# Antibody Fv substitutions against an actinomycete Rieske domain

Target, a Rieske domain-containing protein from Actinomycetes: MSALPGPGIEPVKGRTWHRAGPLDRIPQDEGLVLGTVPRTSVFNCDGEVLCIDDTCTHEDYSLAEGWVEGCVVECTLHLAKFNLKTGAPVSPPATRAVATHPVATVGGDVYVALPVSYLVKSDLMKENSDGLA

Starting Fv: VH: EVQLVESGGGLVQPGGSLRLSCAASGFTIIDVHMHWVRQAPGKGLEWVGLIWPKYSVTIYDPKFQDRATISADNSKNTAYLQMNSLRAEDTAVYYCARLDPLSQSYWGQGTLVTVSS VL: DIQMTQSPSSLSASVGDRVTITCRASRDVKKYLNWYQQKPGKAPKVLIYYASSLAEGVPSRFSGSGSGTDYTLTISSLQPEDFATYYCLQERRGLRTFGQGTKVEIK

Here is the predicted structure of the unmutated complex.
């Protein structure tokens, strides 16, 4: 059975909605990696949940481990900064955006609309990803 | 072999400026983050700032933001620290370092700057 | 800013003692934490990077551990050359912060 949108969630062309898990599992000042391929992460920015591809655009490094301030994430290794709402680079060295994905929150649960090509594990909110580099 | 050699220290009058050099060998500074760290006599290590020369990205401790400038000359494989409006508390050994969160760091020997009238 | 608090600020120990130094961060540093040894008149020397990785040429009596906000440097059997000052450094963000240092002295 494919994942269906929750009540009040509009379908998005080329994407499937997935229930990611409870909103209160997302840390305030860092991201939470989701069990997807390509790897994605969610962030709680002042009550707004945002979802991006988790890999910094220079090398395979988890943006969920980066420093978050004012809805901007700084990659620890490359110092690249990305706007979490748009995925856009804020300053050098970042030159390419990270992909963003639609998010909906319904009844305290987070849903993410991922491209049909993404592989999704049954338990998306896996605590303490092995983000060793 | 990785080496970092600081130079340009010495005696400076209060209100004056320092301009320090960090000559690197055994690697190309364009590919890494170069840092400046200082240590006042008998005190702990204090981070000043960094540069990533490839992109001219700089970050400073806010304490130094208004009077410090870190730069690089990639053709000379050299990083620089300029500080203005010096005071007695700026007396310190100044180190340059190559730091990376996932690998070991490399440090120069330091150069002493003394601010005294 | 991420504040780093080391403890103790100093300690006295004998050769052969097990020494433990702690570093507490005000925020999670995700194991992006180094330990340095510094002897008087010398530059700092890296001992441990990424919380627990031993730097090249460093004796195996040094070890690092920890996660989140709490990190530990351990010297399993103190040697005469280990009397020095030790610093932690967080590297989770570009704006680096050192701990205040721990001086290890001869008892």

The site has an acidic side, with target Asp29, Glu30, Glu65, Glu69 and Glu74 near Trp67, which faces the light chain (LC). The heavy chain (HC) covers a less polar loop surface around target His78, Leu79, Pro92 and Pro93.

Binder residues are labelled HC or LC and numbered sequentially along each chain. Each design is compared with its parent, the best design so far. All structures and binding changes are computational predictions, not experimental observations.

## 1. LC R92F

LC R92F is expected to hurt badly. In CDR-L3, LC Arg92 forms a salt bridge with target Glu30, hydrogen-bonds to the backbone of Glu65 and Gly66, and lies against Trp67. The variant has no reliable bound pose, plausibly because a phenyl ring supplies neither charge nor hydrogen-bond donors. The parent stays.

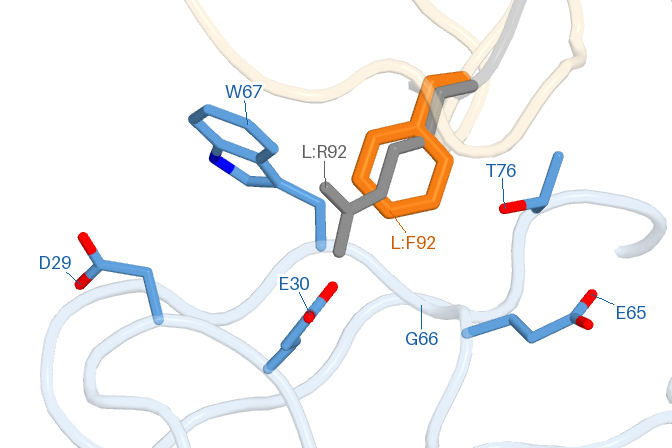
LC R92F laid onto the parent's pose near target Glu30, Glu65, Gly66 and Trp67, with the old side chain gray, the new one orange and target residues blue. In every panel, a dashed line is a polar contact in that particular model; the text counts only contacts that most of the models share.

## 2. HC H33L

In CDR-H1, HC H33L is expected to help. Histidine and leucine both rest against target Leu79, but an aliphatic side chain may suit that greasy partner better than a polar ring. LC Tyr32 gains target Leu77, while HC Leu50 and HC Pro101 lose their contacts. This design becomes the parent.

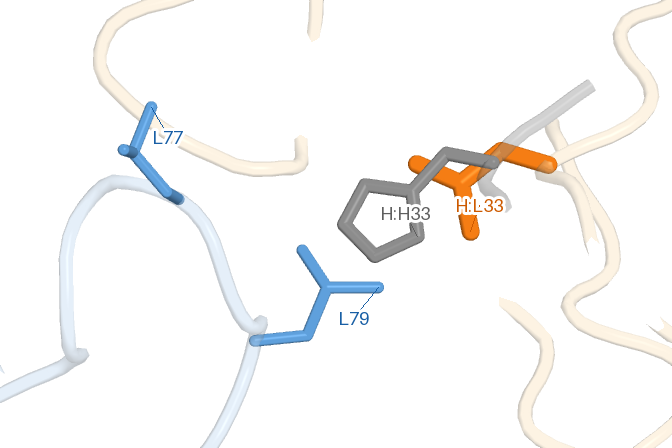
HC H33L beside target Leu77 and Leu79.

## 3. HC W52L

HC W52L is also expected to help. In CDR-H2, the tryptophan covers target His58, His78, Leu79 and Pro93, whereas leucine only grazes His78 and Pro93. However, HC Leu50 regains target Leu79, and HC Pro101 regains Thr76 and Leu77, so the smaller residue may let its neighbours settle. The substitution is carried forward.

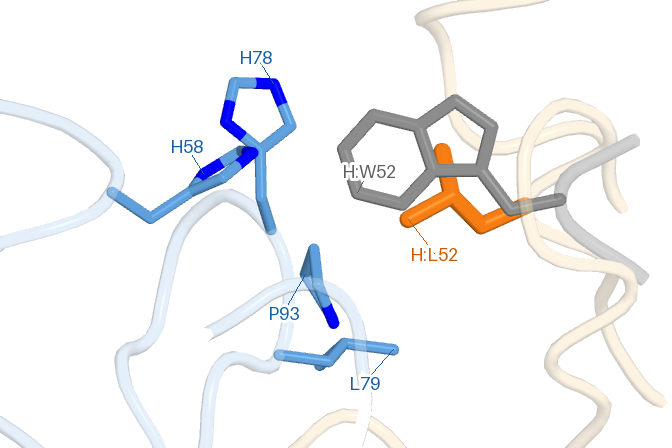
HC W52L with target His58, His78, Leu79 and Pro93.

## 4. HC P101F

The CDR-H3 substitution HC P101F is expected to hurt. Proline sits against target Thr76 and Leu77, while the larger phenylalanine finds no lasting contact. LC Arg92 also leaves target Trp67. Proline's compact, rigid ring probably helps hold this loop against the surface, and it is retained.

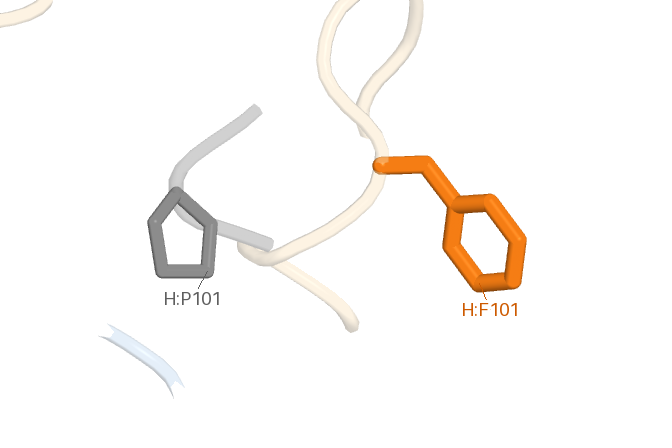
HC P101F, with the parent laid onto the new pose and no target residue near enough to draw.

## 5. HC Y55F

HC Y55F is expected to make little difference. Either ring at this CDR-H2 position lies on target Pro92 and Pro93, suggesting that the aromatic face matters and the hydroxyl is dispensable. The parent is unchanged.

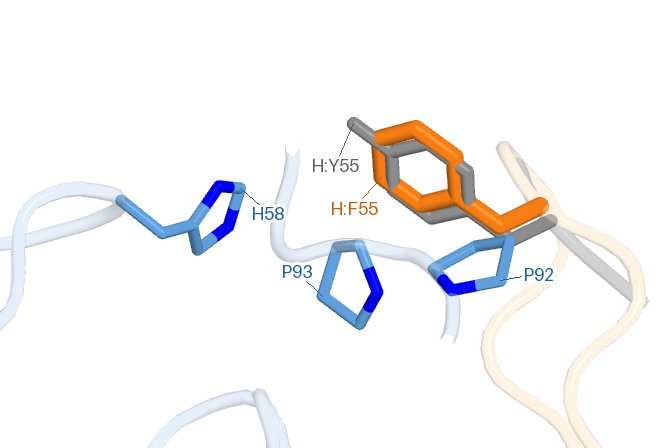
HC Y55F near target His58, Pro92 and Pro93.

## 6. HC Y55W and LC E91N

Together, HC Y55W and LC E91N are expected to help. Tryptophan offers target Pro92 and Pro93 a broader ring. LC Asn91, like the glutamate before it, only brushes target Thr76, but it removes a negative charge near an acidic surface. The HC Asp31 backbone gains a hydrogen bond to target His78, and HC Leu52 now rests against that histidine. Neither substitution can be credited alone, and both enter the parent.

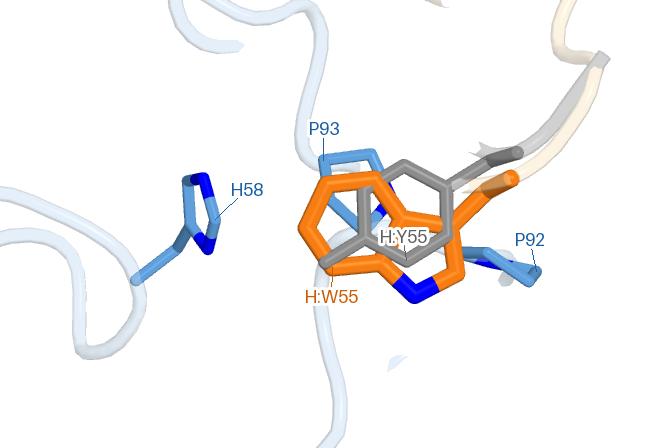
HC Y55W near target His58, Pro92 and Pro93.

## 7. LC K30W

A large loss of binding is expected from LC K30W. In CDR-L1, the lysine pairs with target Glu30 and lies along Glu65. With tryptophan, no dependable pose emerges. A bulky, neutral ring seems poorly matched to these acidic residues, so lysine stays.

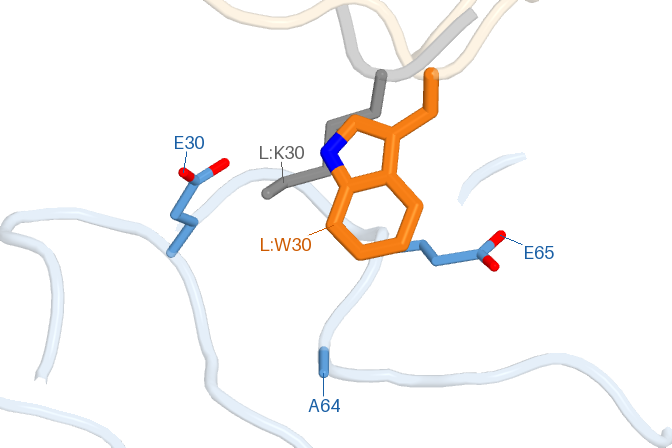
LC K30W near target Glu30, Ala64 and Glu65.

## 8. HC Q104P

HC Q104P is expected to help, although neither residue steadily touches the target. Nearby in CDR-H3, HC Pro101 regains target Thr76, and HC Leu102 moves from Leu77 to Tyr61. LC Arg27 adds a hydrogen bond to the target Val68 backbone. Proline may act indirectly by restraining the loop. This design is the new parent.

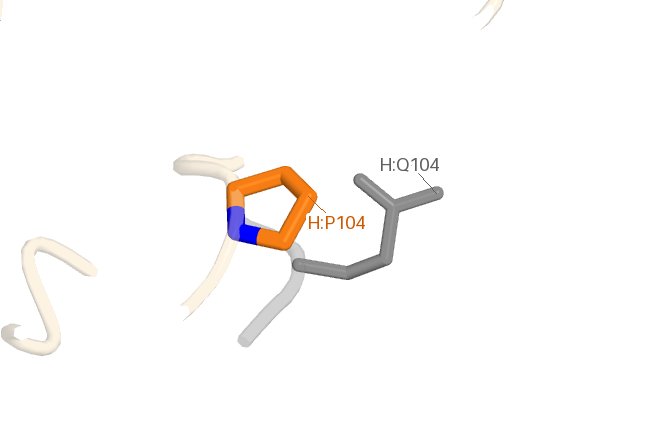
HC Q104P, with no target residue near enough to draw.

## 9. LC K30Q

LC K30Q is expected to hurt severely. In this parent, the lysine lies against target Glu65 without a salt bridge to Glu30. Glutamine hydrogen-bonds to Glu30 but gives up Glu65. Like tryptophan, it removes a positive charge, which may matter here even without a direct ion pair. It is discarded.

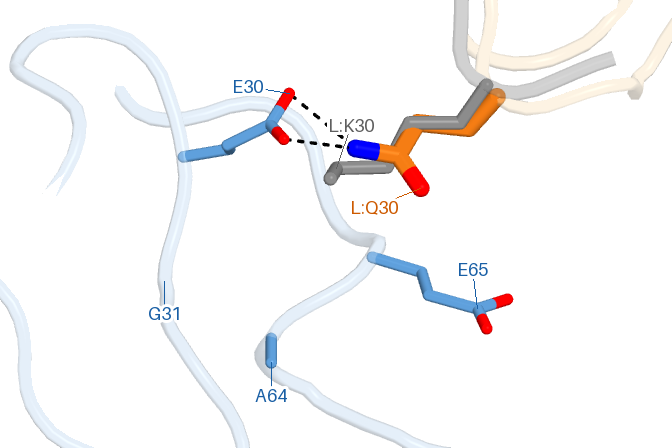
LC K30Q with target Glu30, Gly31, Ala64 and Glu65.

## 10. LC G94A

Adding a methyl group to CDR-L3 with LC G94A is expected to hurt. The backbone hydrogen bond to target Glu74 survives, but HC Asp31 and HC Leu52 lose target His78, and HC Trp55 loses His58. Even a small side chain may shift how the Fv sits. Glycine is kept.

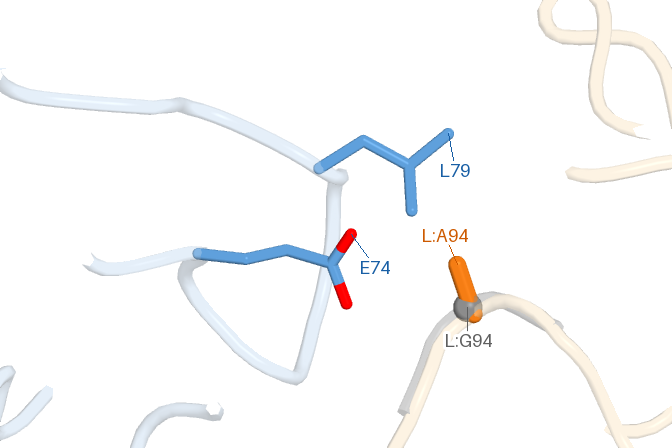
LC G94A beside target Glu74 and Leu79.

## 11. LC G94I

LC G94I is expected to hurt greatly. Isoleucine keeps glycine's backbone bond to target Glu74 and adds packing against Glu74, Thr76 and Leu79. Yet the HC loses the same histidine contacts as with alanine, suggesting that the branched side chain wedges the Fv into a poorer position. The parent stands.

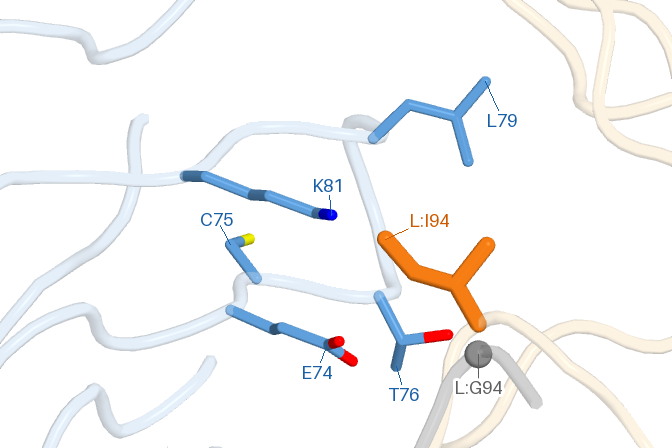
LC G94I among target Glu74, Cys75, Thr76, Leu79 and Lys81.

## 12. LC N91D

Restoring an acid to CDR-L3 through LC N91D is expected to hurt. Both residues only skim target Thr76, so direct contact explains little. LC Arg27 loses its hydrogen bonds to the target Asp29 and Val68 backbones, and HC Leu33 leaves Leu79. Since the two side chains are similar in shape, charge is the likely cause. Asparagine remains.

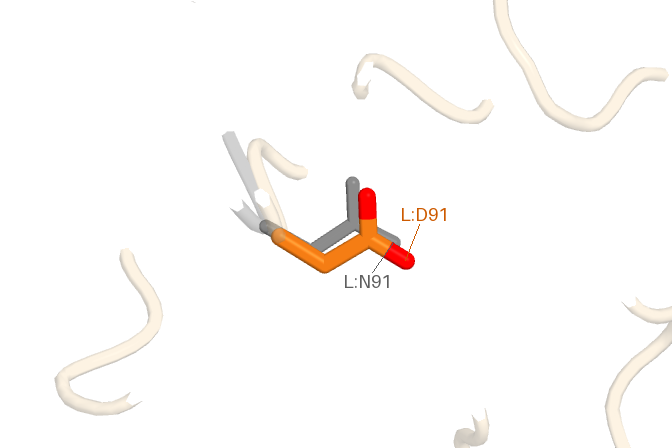
LC N91D, with no target residue near enough to draw.

## 13. LC Y32D

For LC Y32D, the expected loss is large. The CDR-L1 tyrosine hydrogen-bonds to target Tyr61 and Glu65 and nestles against both, as well as Thr76. Aspartate yields no trustworthy pose, probably because it removes the ring and brings a like charge toward Glu65. It is not adopted.

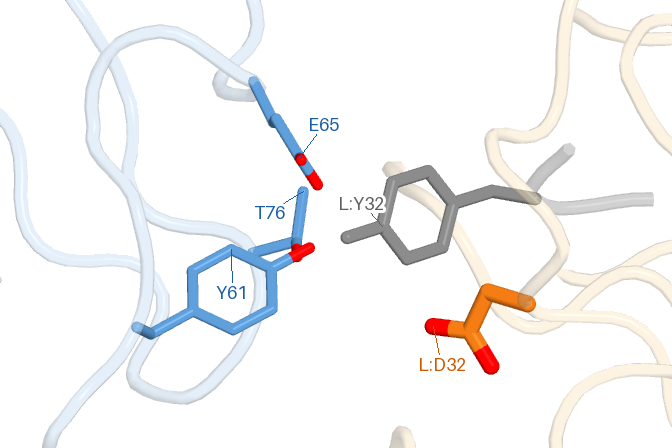
LC Y32D near target Tyr61, Glu65 and Thr76.

## 14. HC L33F and LC G94S

HC L33F with LC G94S is expected to hurt considerably. Phenylalanine keeps leucine's contact with target Leu79 and adds His78. Serine adds a side-chain hydrogen bond to Glu74 and touches Leu79. Meanwhile, HC Asp31 and HC Leu52 lose target His78, and HC Leu50 loses Leu79. This resembles the other LC Gly94 replacements, though either substitution could contribute. Neither is kept.

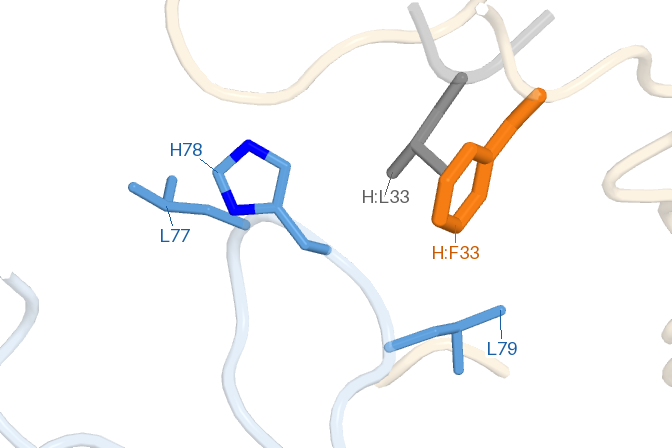
HC L33F with target Leu77, His78 and Leu79.

## 15. LC K30R and LC G94P

The combination of LC K30R and LC G94P is expected to hurt. Arginine keeps lysine's contact with target Glu65, forms a salt bridge with Glu30, and hydrogen-bonds to the Gly31 and Ala64 backbones. Proline presses against target Glu74 and Leu79 but lacks the backbone NH for glycine's hydrogen bond. HC Asp31 and HC Leu52 again lose target His78. Proline is the likelier culprit, but arginine is untested alone. The parent stays.

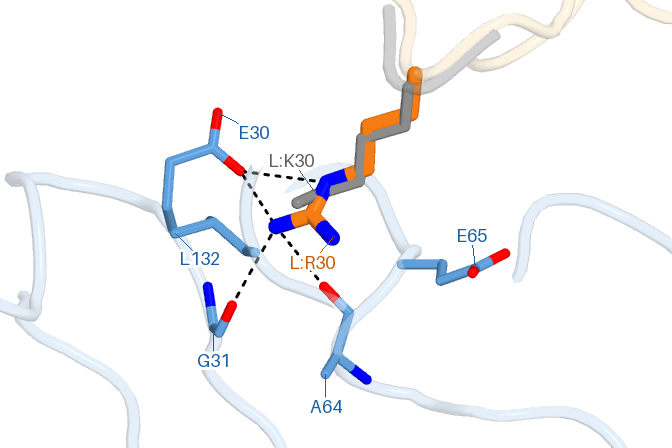
LC K30R near target Glu30, Gly31, Ala64 and Glu65.

## The best design

Design 8 is the best overall, carrying HC H33L, W52L, Y55W and Q104P with LC E91N. It is predicted to bind far better than the starting Fv, and its interface is modelled with confidence.

Its sequence: VH: EVQLVESGGGLVQPGGSLRLSCAASGFTIIDVLMHWVRQAPGKGLEWVGLILPKWSVTIYDPKFQDRATISADNSKNTAYLQMNSLRAEDTAVYYCARLDPLSPSYWGQGTLVTVSS VL: DIQMTQSPSSLSASVGDRVTITCRASRDVKKYLNWYQQKPGKAPKVLIYYASSLAEGVPSRFSGSGSGTDYTLTISSLQPEDFATYYCLQNRRGLRTFGQGTKVEIK

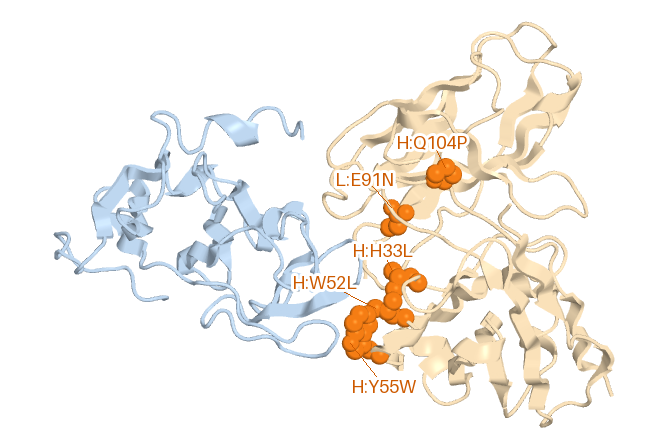
The final complex, with the target pale blue, the binder pale orange and side chains that differ from the start shown as orange spheres.

## What this target wants

On the acidic side, the predictions favor positive charge at LC Arg92 and LC Lys30, near target Glu30 and Glu65, and the ring and hydroxyl of LC Tyr32 against Tyr61 and Glu65. LC position 91 does better neutral, and LC position 94, beside target Glu74, does best as glycine.

On the loop surface, they favor leucines at HC positions 33 and 52, facing target Leu79 and His78, and an aromatic ring at HC position 55 over Pro92 and Pro93. Prolines at HC positions 101 and 104 appear to suit CDR-H3.

The predictions argue against neutralizing LC Lys30 or LC Arg92, placing acids at LC positions 32 or 91, and adding bulk at LC position 94 or HC position 101. Extra contacts at one position can come at the expense of the fit elsewhere, especially around target His78.